# Editing a minibinder against inosine-5'-monophosphate dehydrogenase

The target is inosine-5'-monophosphate dehydrogenase, possibly a single domain of it.

Target sequence: MKVRDILRVKGGTLYTVSPDETLARAVETMAQFDIGSLAVMEHGELVGMLTFREVIGAIARNGGTVGDTTVRSIMDDHPMTCTPETELDQVRPMMLERHTRYMPVMDNRMLMGVISFYDVAKAVVEMQSFENKMLKAYIRDWPEEEAAEPRPDDPAQPAAAR

Starting binder: SSEEFRIFASVARALFRLIVRHGNIEGLKDFLEAAKEALKRARRNGDKEMAEFFKKMIEQVEKVLQ

Here is the predicted structure of the unmutated complex.
């Protein structure tokens, strides 16, 4: 499974911010779209990332003078990146080792998207669920048991599309 | 100023909400440490409004973490 496969499922929406934008406006954007990261773009180029980590650090350091704080002054200006061709098995250790929850996906200096630790974890769980289903098919005579079990809904999320 | 406080409080509340909604326990612990540092600074600077805000925010974060 490659990073491009995650982007295909997640969708192509890019959430970006100018480095000249204020921290307050950037956090409003994050809240509006319910996202934990913004790609910082200047003249069509990725110049940094703004995530929970950067905003948390700003709260700790700025001590009540947040109004003039710019994204440029607090962003991660050298974020760890990957490509659409990067294998998922490589991304997971990179995120864990670096304690990074968000990774820009770059193709020849073009930002293709951003993947999160949640995106990677979800993909791993879904792949393991598929493998477990195949293993059950090998171990037992499955047709009689398939009819028995409706699945409970996840109450914390909107109903999944059928 | 009062406007600066209002902007800062809005940012901190929005960030707390986002961290919780994203299930980011490590981020929530980091936010708690950041809030404790901000409280210390507010007390040192005599900023009573900011100190009261962070005192309450710390209580809310600790409640979520228990």
């Amino acid at each position: 499974m490659k990073v491009r496969d995650i982007l295909r499922v997640k969708g192509g929406t890019l959430y970006t911010v100018s480095p000249d934008e204020t921290l307050a406006r950037a956090v409003e954007t994050m809240a509006q779209f319910d996202i934990g990261s913004l790609a910082v773009m200047e003249h069509g180029e990725l110049v940094g990332m703004l995530t929970f980590r950067e905003v948390i650090g700003a709260i700790a350091r700025n001590g009540g003078t947040v109004g003039d704080t710019t994204v440029r002054s607090i962003m991660d200006d050298h974020p760890m990146t990957c490509t659409p061709e990067t294998e998922l098995d490589q991304v997971r250790p990179m995120m864990l080792e670096r304690h990074t929850r968000y990774m820009p996906v770059m193709d020849n200096r073009m930002l293709m998207g951003v993947i999160s630790f949640y995106d990677v974890a979800k993909a791993v769980v879904e792949m393991q669920s598929f493998e477990n289903k195949m293993l059950k098919a090998y171990i037992r005579d499955w047709p009689e048991e398939e009819a028995a079990e409706p699945r409970p809904d996840d109450p914390a999320q909107p109903a999944a599309a059928r | 100023s009062s406007e600066e406080f209002r902007i800062f409080a809005s940012v901190a509340r929005a960030l707390f909400r986002l961290i919780v909604r994203h299930g980011n326990i490590e981020g929530l612990k980091d936010f708690l440490e950041a809030a404790k540092e901000a409280l210390k600074r507010a007390r040192r600077n005599g900023d009573k409004e900011m100190a009261e805000f962070f005192k309450k925010m710390i209580e809310q974060v600790e409640k979520v973490l228990q």

The structures and effects described here come from computational predictions of the binding interface, not from measurements.

## The binder's loop and second helix

The first mutant combines N24→Y, E26→A and F31→W. Binder loop residue N24 hydrogen-bonds to target R101, E26 in the second helix forms a salt bridge with that arginine, and F31 rests on target I56. With these edits in place, predicted binding falls sharply. No reliable bound arrangement emerges. Losing polar partners for R101 and crowding I56 could both matter, but their effects cannot be separated. The starting design remains the incumbent, the best so far.

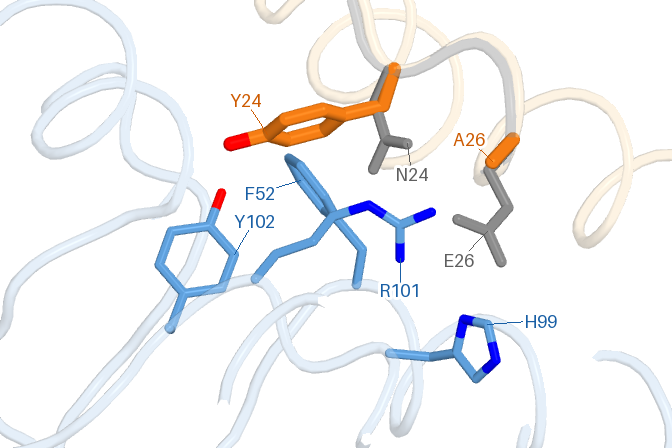
N24→Y and E26→A, overlaid on the earlier pose near target F52, H99, R101 and Y102, with old side chains gray, new ones orange and target residues blue. The close-ups each come from a single predicted structure, whose polar contacts are dashed; the description keeps to bonds found in a majority of the models.

The next mutant carries E4→V, F31→M and E37→Q. Binder E4, in the first helix, grazes target G64, while F31 lies against target I56 and E37 brushes target A60. Once these edits are introduced, the design is predicted to become a much weaker binder. Its placement on the target is uncertain. F31 has the most substantial contact to lose, although the removal of negative charges may also contribute.

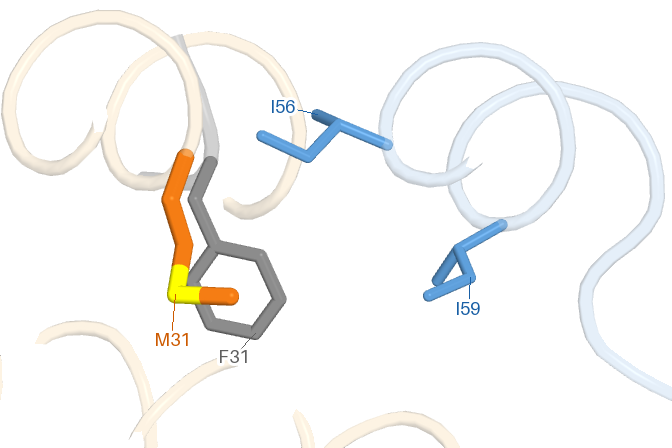
Binder F31→M beside target I56 and I59.

A34→I enlarges a binder alanine in the second helix that sits against target I56 and A60. The predicted binding outlook for A34→I is strongly negative. The model cannot settle on a complex, which suggests that a branched side chain needs more room than this close approach between helices allows.

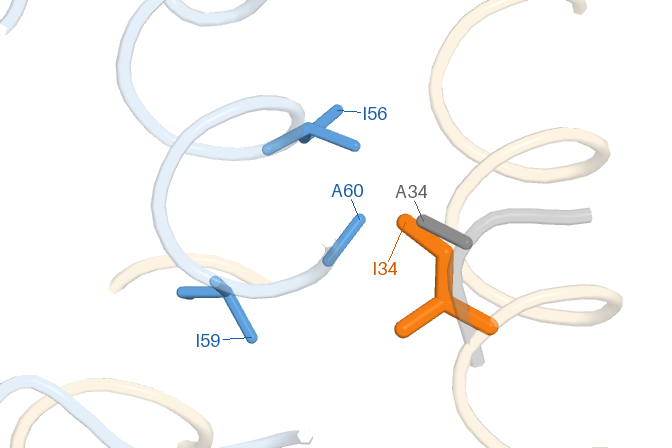
Binder A34→I with target I56, I59 and A60.

Farther along that helix, R41→E reverses a charge. Binder R41 hydrogen-bonds to the backbone of target A60 and lies against target R61. This edit is expected to weaken the complex greatly. No dependable pose is found. Glutamate is shorter and cannot donate a hydrogen bond to a backbone carbonyl, so it probably removes an anchor at the end of the target helix.

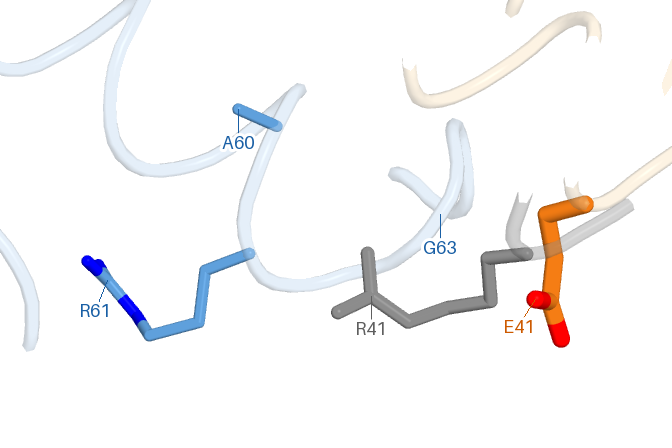
Binder R41→E near target A60, R61 and G63.

## The first helix and its neighbors

Another mutant joins I7→E, L18→F and A34→V. Binder I7 only skims target A24, L18 nestles among target M30, A31, D34 and F52, and A34 meets target I56 and A60. With these edits, the predicted complex seems far more loosely bound. The binder has no convincing position. Extra bulk at two snug sites is a plausible cause, though the new charge cannot be excluded.

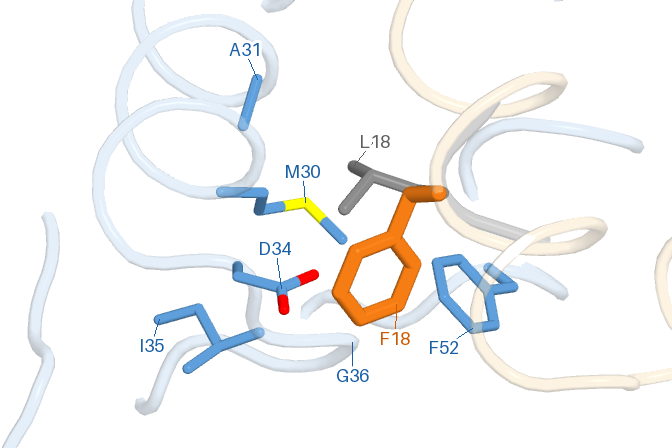
Binder L18→F, overlaid on the earlier pose, among target M30, A31, D34, I35, G36 and F52.

L18→M, on its own, changes the binder leucine that touches target M30, A31, D34 and F52. With L18→M in place, predicted binding falls. Methionine keeps the contacts with M30, A31 and F52 but loses D34. It is similarly hydrophobic, so leucine's branched shape probably fills this site better than a flexible, unbranched chain.

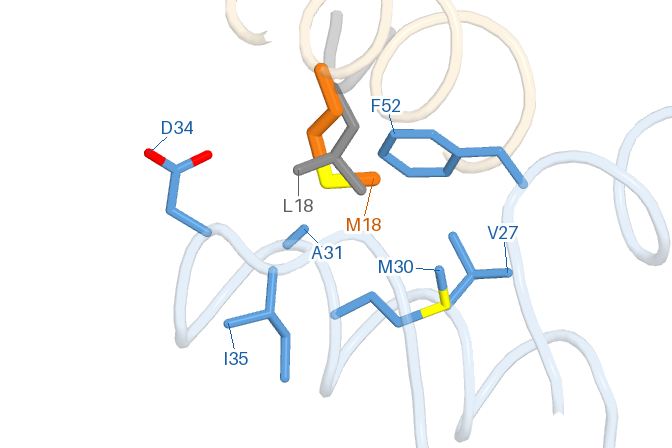
Binder L18→M amid target V27, M30, A31, D34, I35 and F52.

One turn earlier in the helix, A14→Q lengthens a binder residue that scarcely reaches target V27. Once A14→Q is introduced, the design becomes a tighter binder in the prediction. Glutamine now packs against V27, while binder V11 gives up its contact there. The longer side chain likely covers V27 with its methylene groups while leaving its amide accessible to water. This mutant becomes the incumbent.

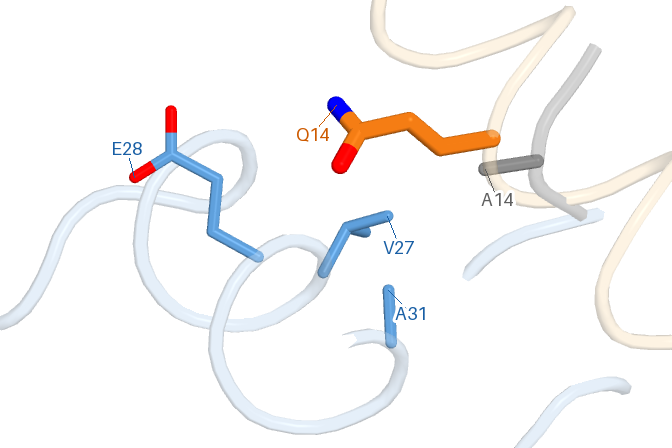
Binder A14→Q beside target V27, E28 and A31.

The next mutant combines L18→M, H22→M and G27→K. Binder L18 occupies its site by target M30, A31, D34 and F52. H22 hydrogen-bonds to both the backbone and side chain of target D34 and packs against D34, I35 and F52, while G27 in the second helix lightly touches target I56. The predicted binding outlook is strongly negative. No trustworthy complex forms in the model. L18→M is already unfavorable alone; losing histidine's hydrogen bonds or placing lysine near I56 may add to the cost.

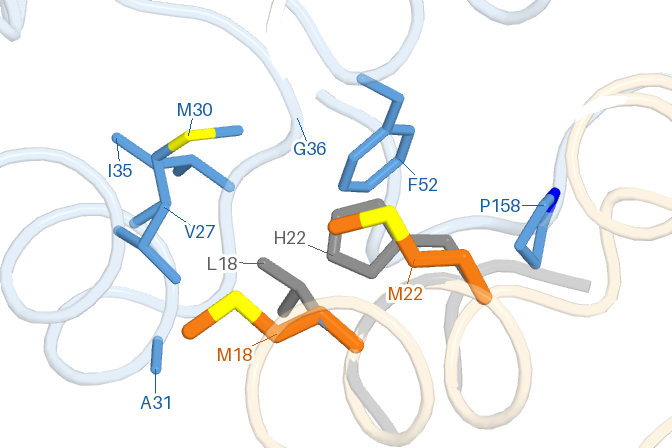
Binder H22→M and L18→M, overlaid on the earlier pose, with target V27, M30, A31, I35, G36, F52 and P158.

## Around target R101 and I56

N24→D changes the binder loop asparagine, which in the incumbent simply rests against target R101. The edit is expected to strengthen the complex. Aspartate forms a salt bridge with R101, and the likely benefit is a complementary charge delivered with almost no change in size. This mutant takes over as the incumbent, carrying A14→Q and N24→D.

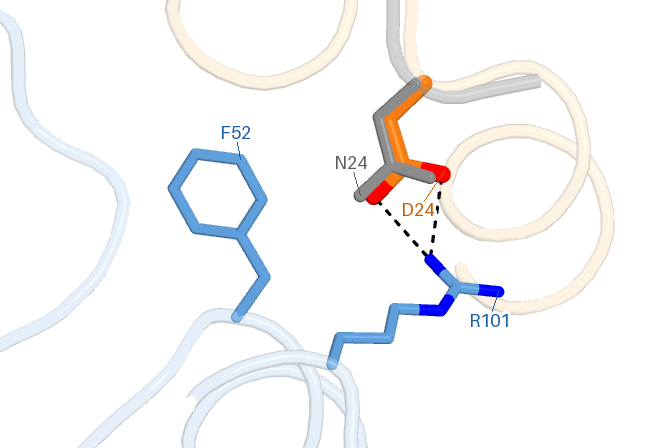
Binder N24→D near target F52 and R101.

F31→L shrinks the binder side chain that now lies across target I56 and I59. With F31→L, the modelled complex seems much more loosely bound. Leucine loses I59 and only grazes I56. Binder A34 also loses I56, although binder M50 gains a contact with target G64. Hydrophobicity alone appears insufficient here: phenylalanine probably has the reach and shape to span both isoleucines.

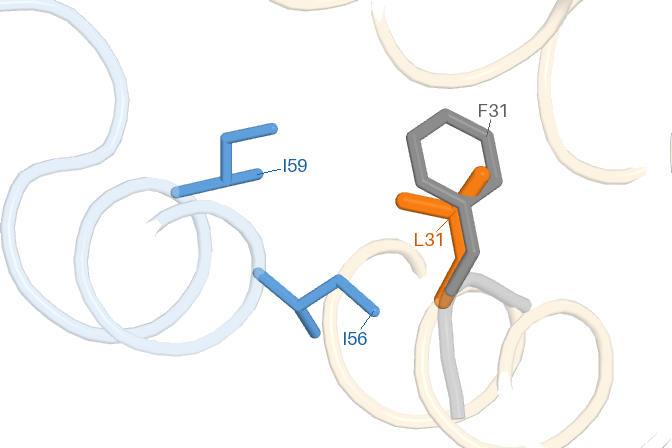
Binder F31→L facing target I56 and I59.

L15→M alters a first-helix binder residue that packs against target F52, V55 and I56. With L15→M in place, predicted binding stays about level. Methionine retains F52 and V55, loses I56, and reaches V27 and I59. This broad hydrophobic patch seems to accept either shape, with the gains offsetting the loss. The incumbent keeps L15.

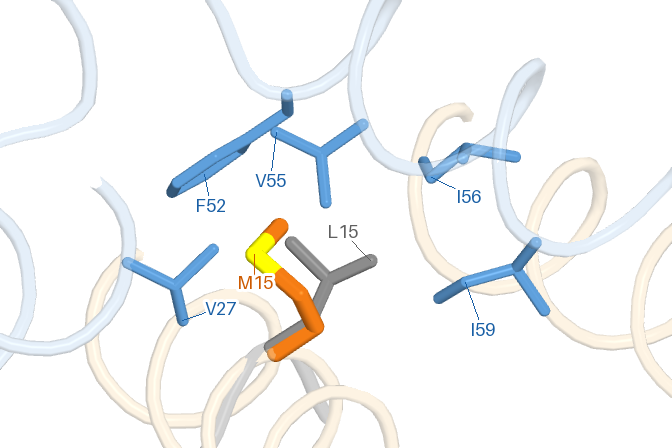
Binder L15→M among target V27, F52, V55, I56 and I59.

## The face toward target A60

A34→F puts an aromatic ring where the binder alanine meets target I56 and A60. Once it is introduced, the design is predicted to become a far weaker binder. The ring touches I59 and A60, and contacts shift well beyond it. Binder F8 trades target V66 for T65, V11 regains target V27, I7 loses target G67, and H22 no longer packs against target D34. Such scattered changes suggest that the ring nudges the whole binder out of position.

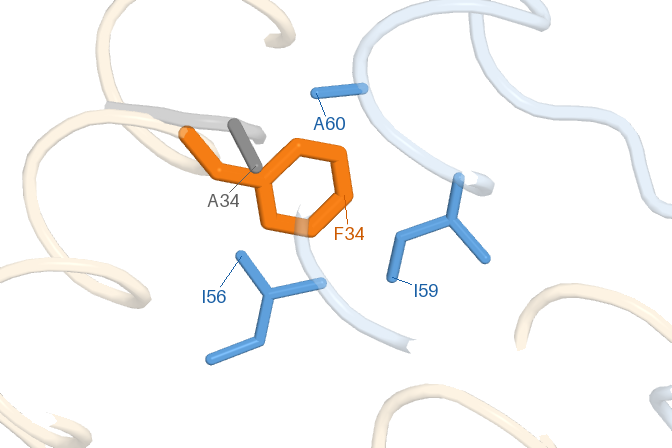
Binder A34→F with target I56, I59 and A60.

A34→V is a smaller enlargement of the same alanine beside target I56 and A60. Its predicted binding outlook is strongly negative. Valine likewise exchanges I56 for I59 and keeps A60. Binder V11 regains target V27, but I7 loses target G67 and F54 loses target I59. Valine, isoleucine and phenylalanine each fare badly alone here, pointing to a limit on size.

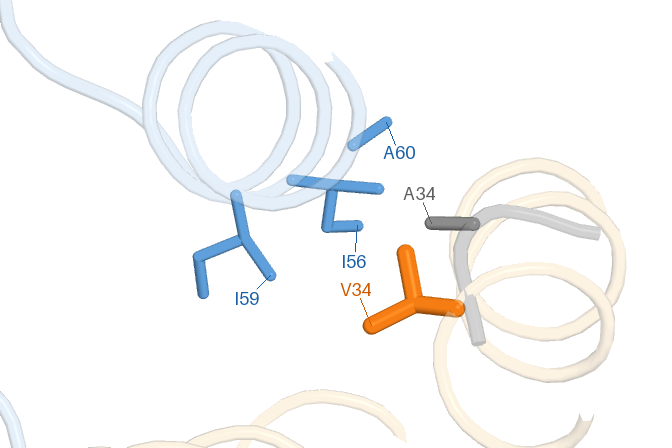
Binder A34→V next to target I56, I59 and A60.

A further mutant brings together L18→M, A34→M and A38→T. Binder L18 contacts target M30, A31, D34 and F52, A34 contacts target I56 and A60, and A38 just reaches target I59. These edits are expected to weaken the complex considerably. Binder M18 again loses target D34, M34 adds I59 to alanine's partners, and T38 makes no lasting contact. Binder I7 and F54 lose target G67 and I59, respectively. Crowding at position 34 would fit the other mutants, but its share is not isolated.

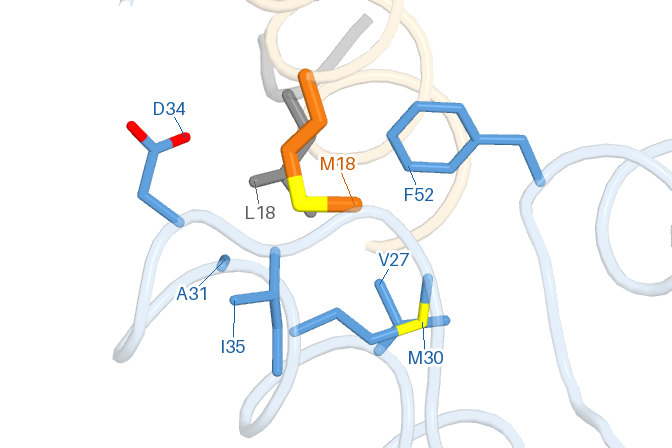
Binder L18→M surrounded by target V27, M30, A31, D34, I35 and F52.

## Around target F52

L18→R introduces a positive charge where the binder leucine touches target M30, A31, D34 and F52. With L18→R, the predicted complex seems far more loosely bound. The model finds no credible docking arrangement. Although target D34 offers an opposite charge, the site is otherwise hydrophobic and probably accommodates a long, charged side chain poorly.

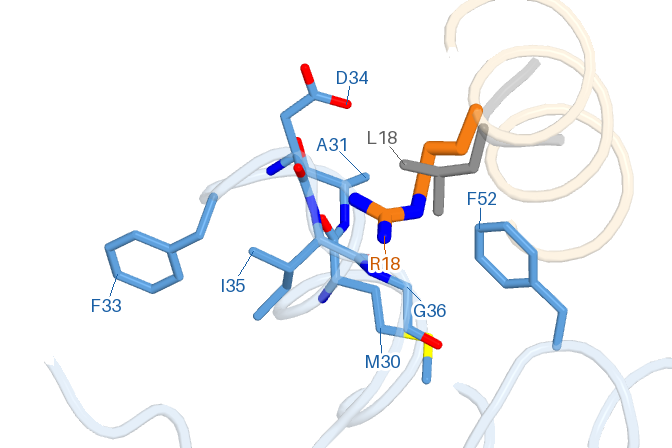
Binder L18→R, overlaid on the earlier pose, near target M30, A31, F33, D34, I35, G36 and F52.

The next mutant combines I19→L, E52→D and F54→L. Binder I19, in the first helix, packs against target F52 and I56. In the third helix, binder E52 has no persistent target contact, and F54 touches target I59. With these edits in place, predicted binding rises. Binder L19 keeps the same partners, D52 and L54 make no stable target contact, and A34 loses target I56. These contacts do not explain the gain, and no single edit can be credited. This mutant becomes the incumbent.

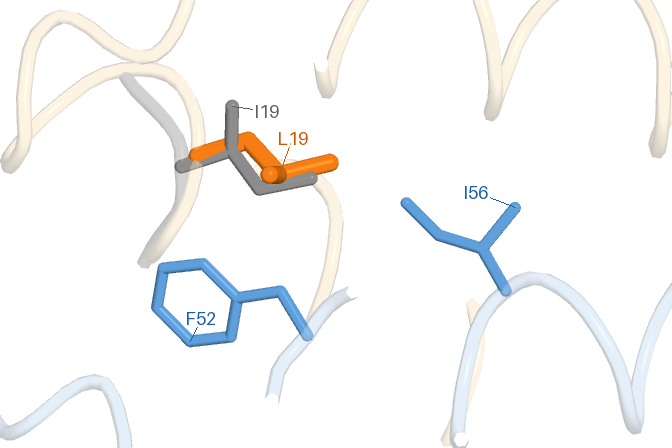
Binder I19→L against target F52 and I56.

## The whole interface

The best design carries A14→Q, I19→L, N24→D, E52→D and F54→L. It is predicted to bind far better than the starting design, with a confidently modelled interface.

Final binder: SSEEFRIFASVARQLFRLLVRHGDIEGLKDFLEAAKEALKRARRNGDKEMADFLKKMIEQVEKVLQ

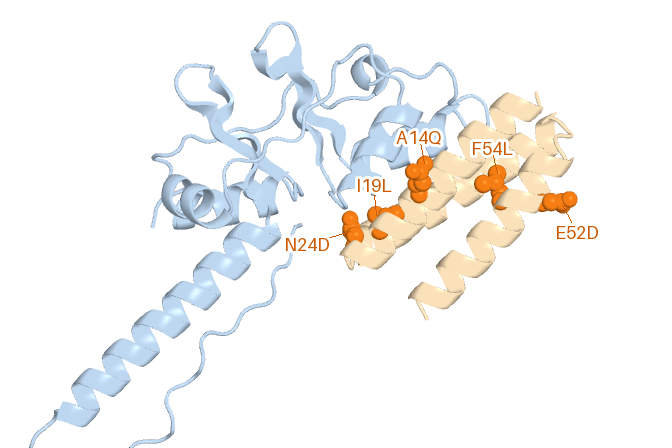
The final complex, with the target pale blue, the binder pale orange and side chains that differ from the start shown as orange spheres.

The predictions favor a closely fitted hydrophobic center. Binder L15 and L19 cover target F52 and I56, with methionine tolerated at position 15. Position 18 prefers leucine against target M30, A31, D34 and F52, and position 31 prefers phenylalanine across target I56 and I59. Position 34 does best as alanine, close to target A60. Binder I7, F8 and V11 extend the interface over target A24, I59 and the loop from G63 to G67, though none is tested alone.

Around that center, the predictions favor well-matched polar side chains: glutamine at binder position 14 against target V27 and E28, aspartate at 24 paired with target R101, and arginine at 41 bonded to the backbone of target A60. Binder R21 and H22 retain their salt bridge and hydrogen bonds with target D34, although their individual importance is not established. The changes to avoid, on these predictions, are added bulk at binder position 34, methionine or arginine at 18, a smaller aliphatic side chain at 31 and charge reversal at 41.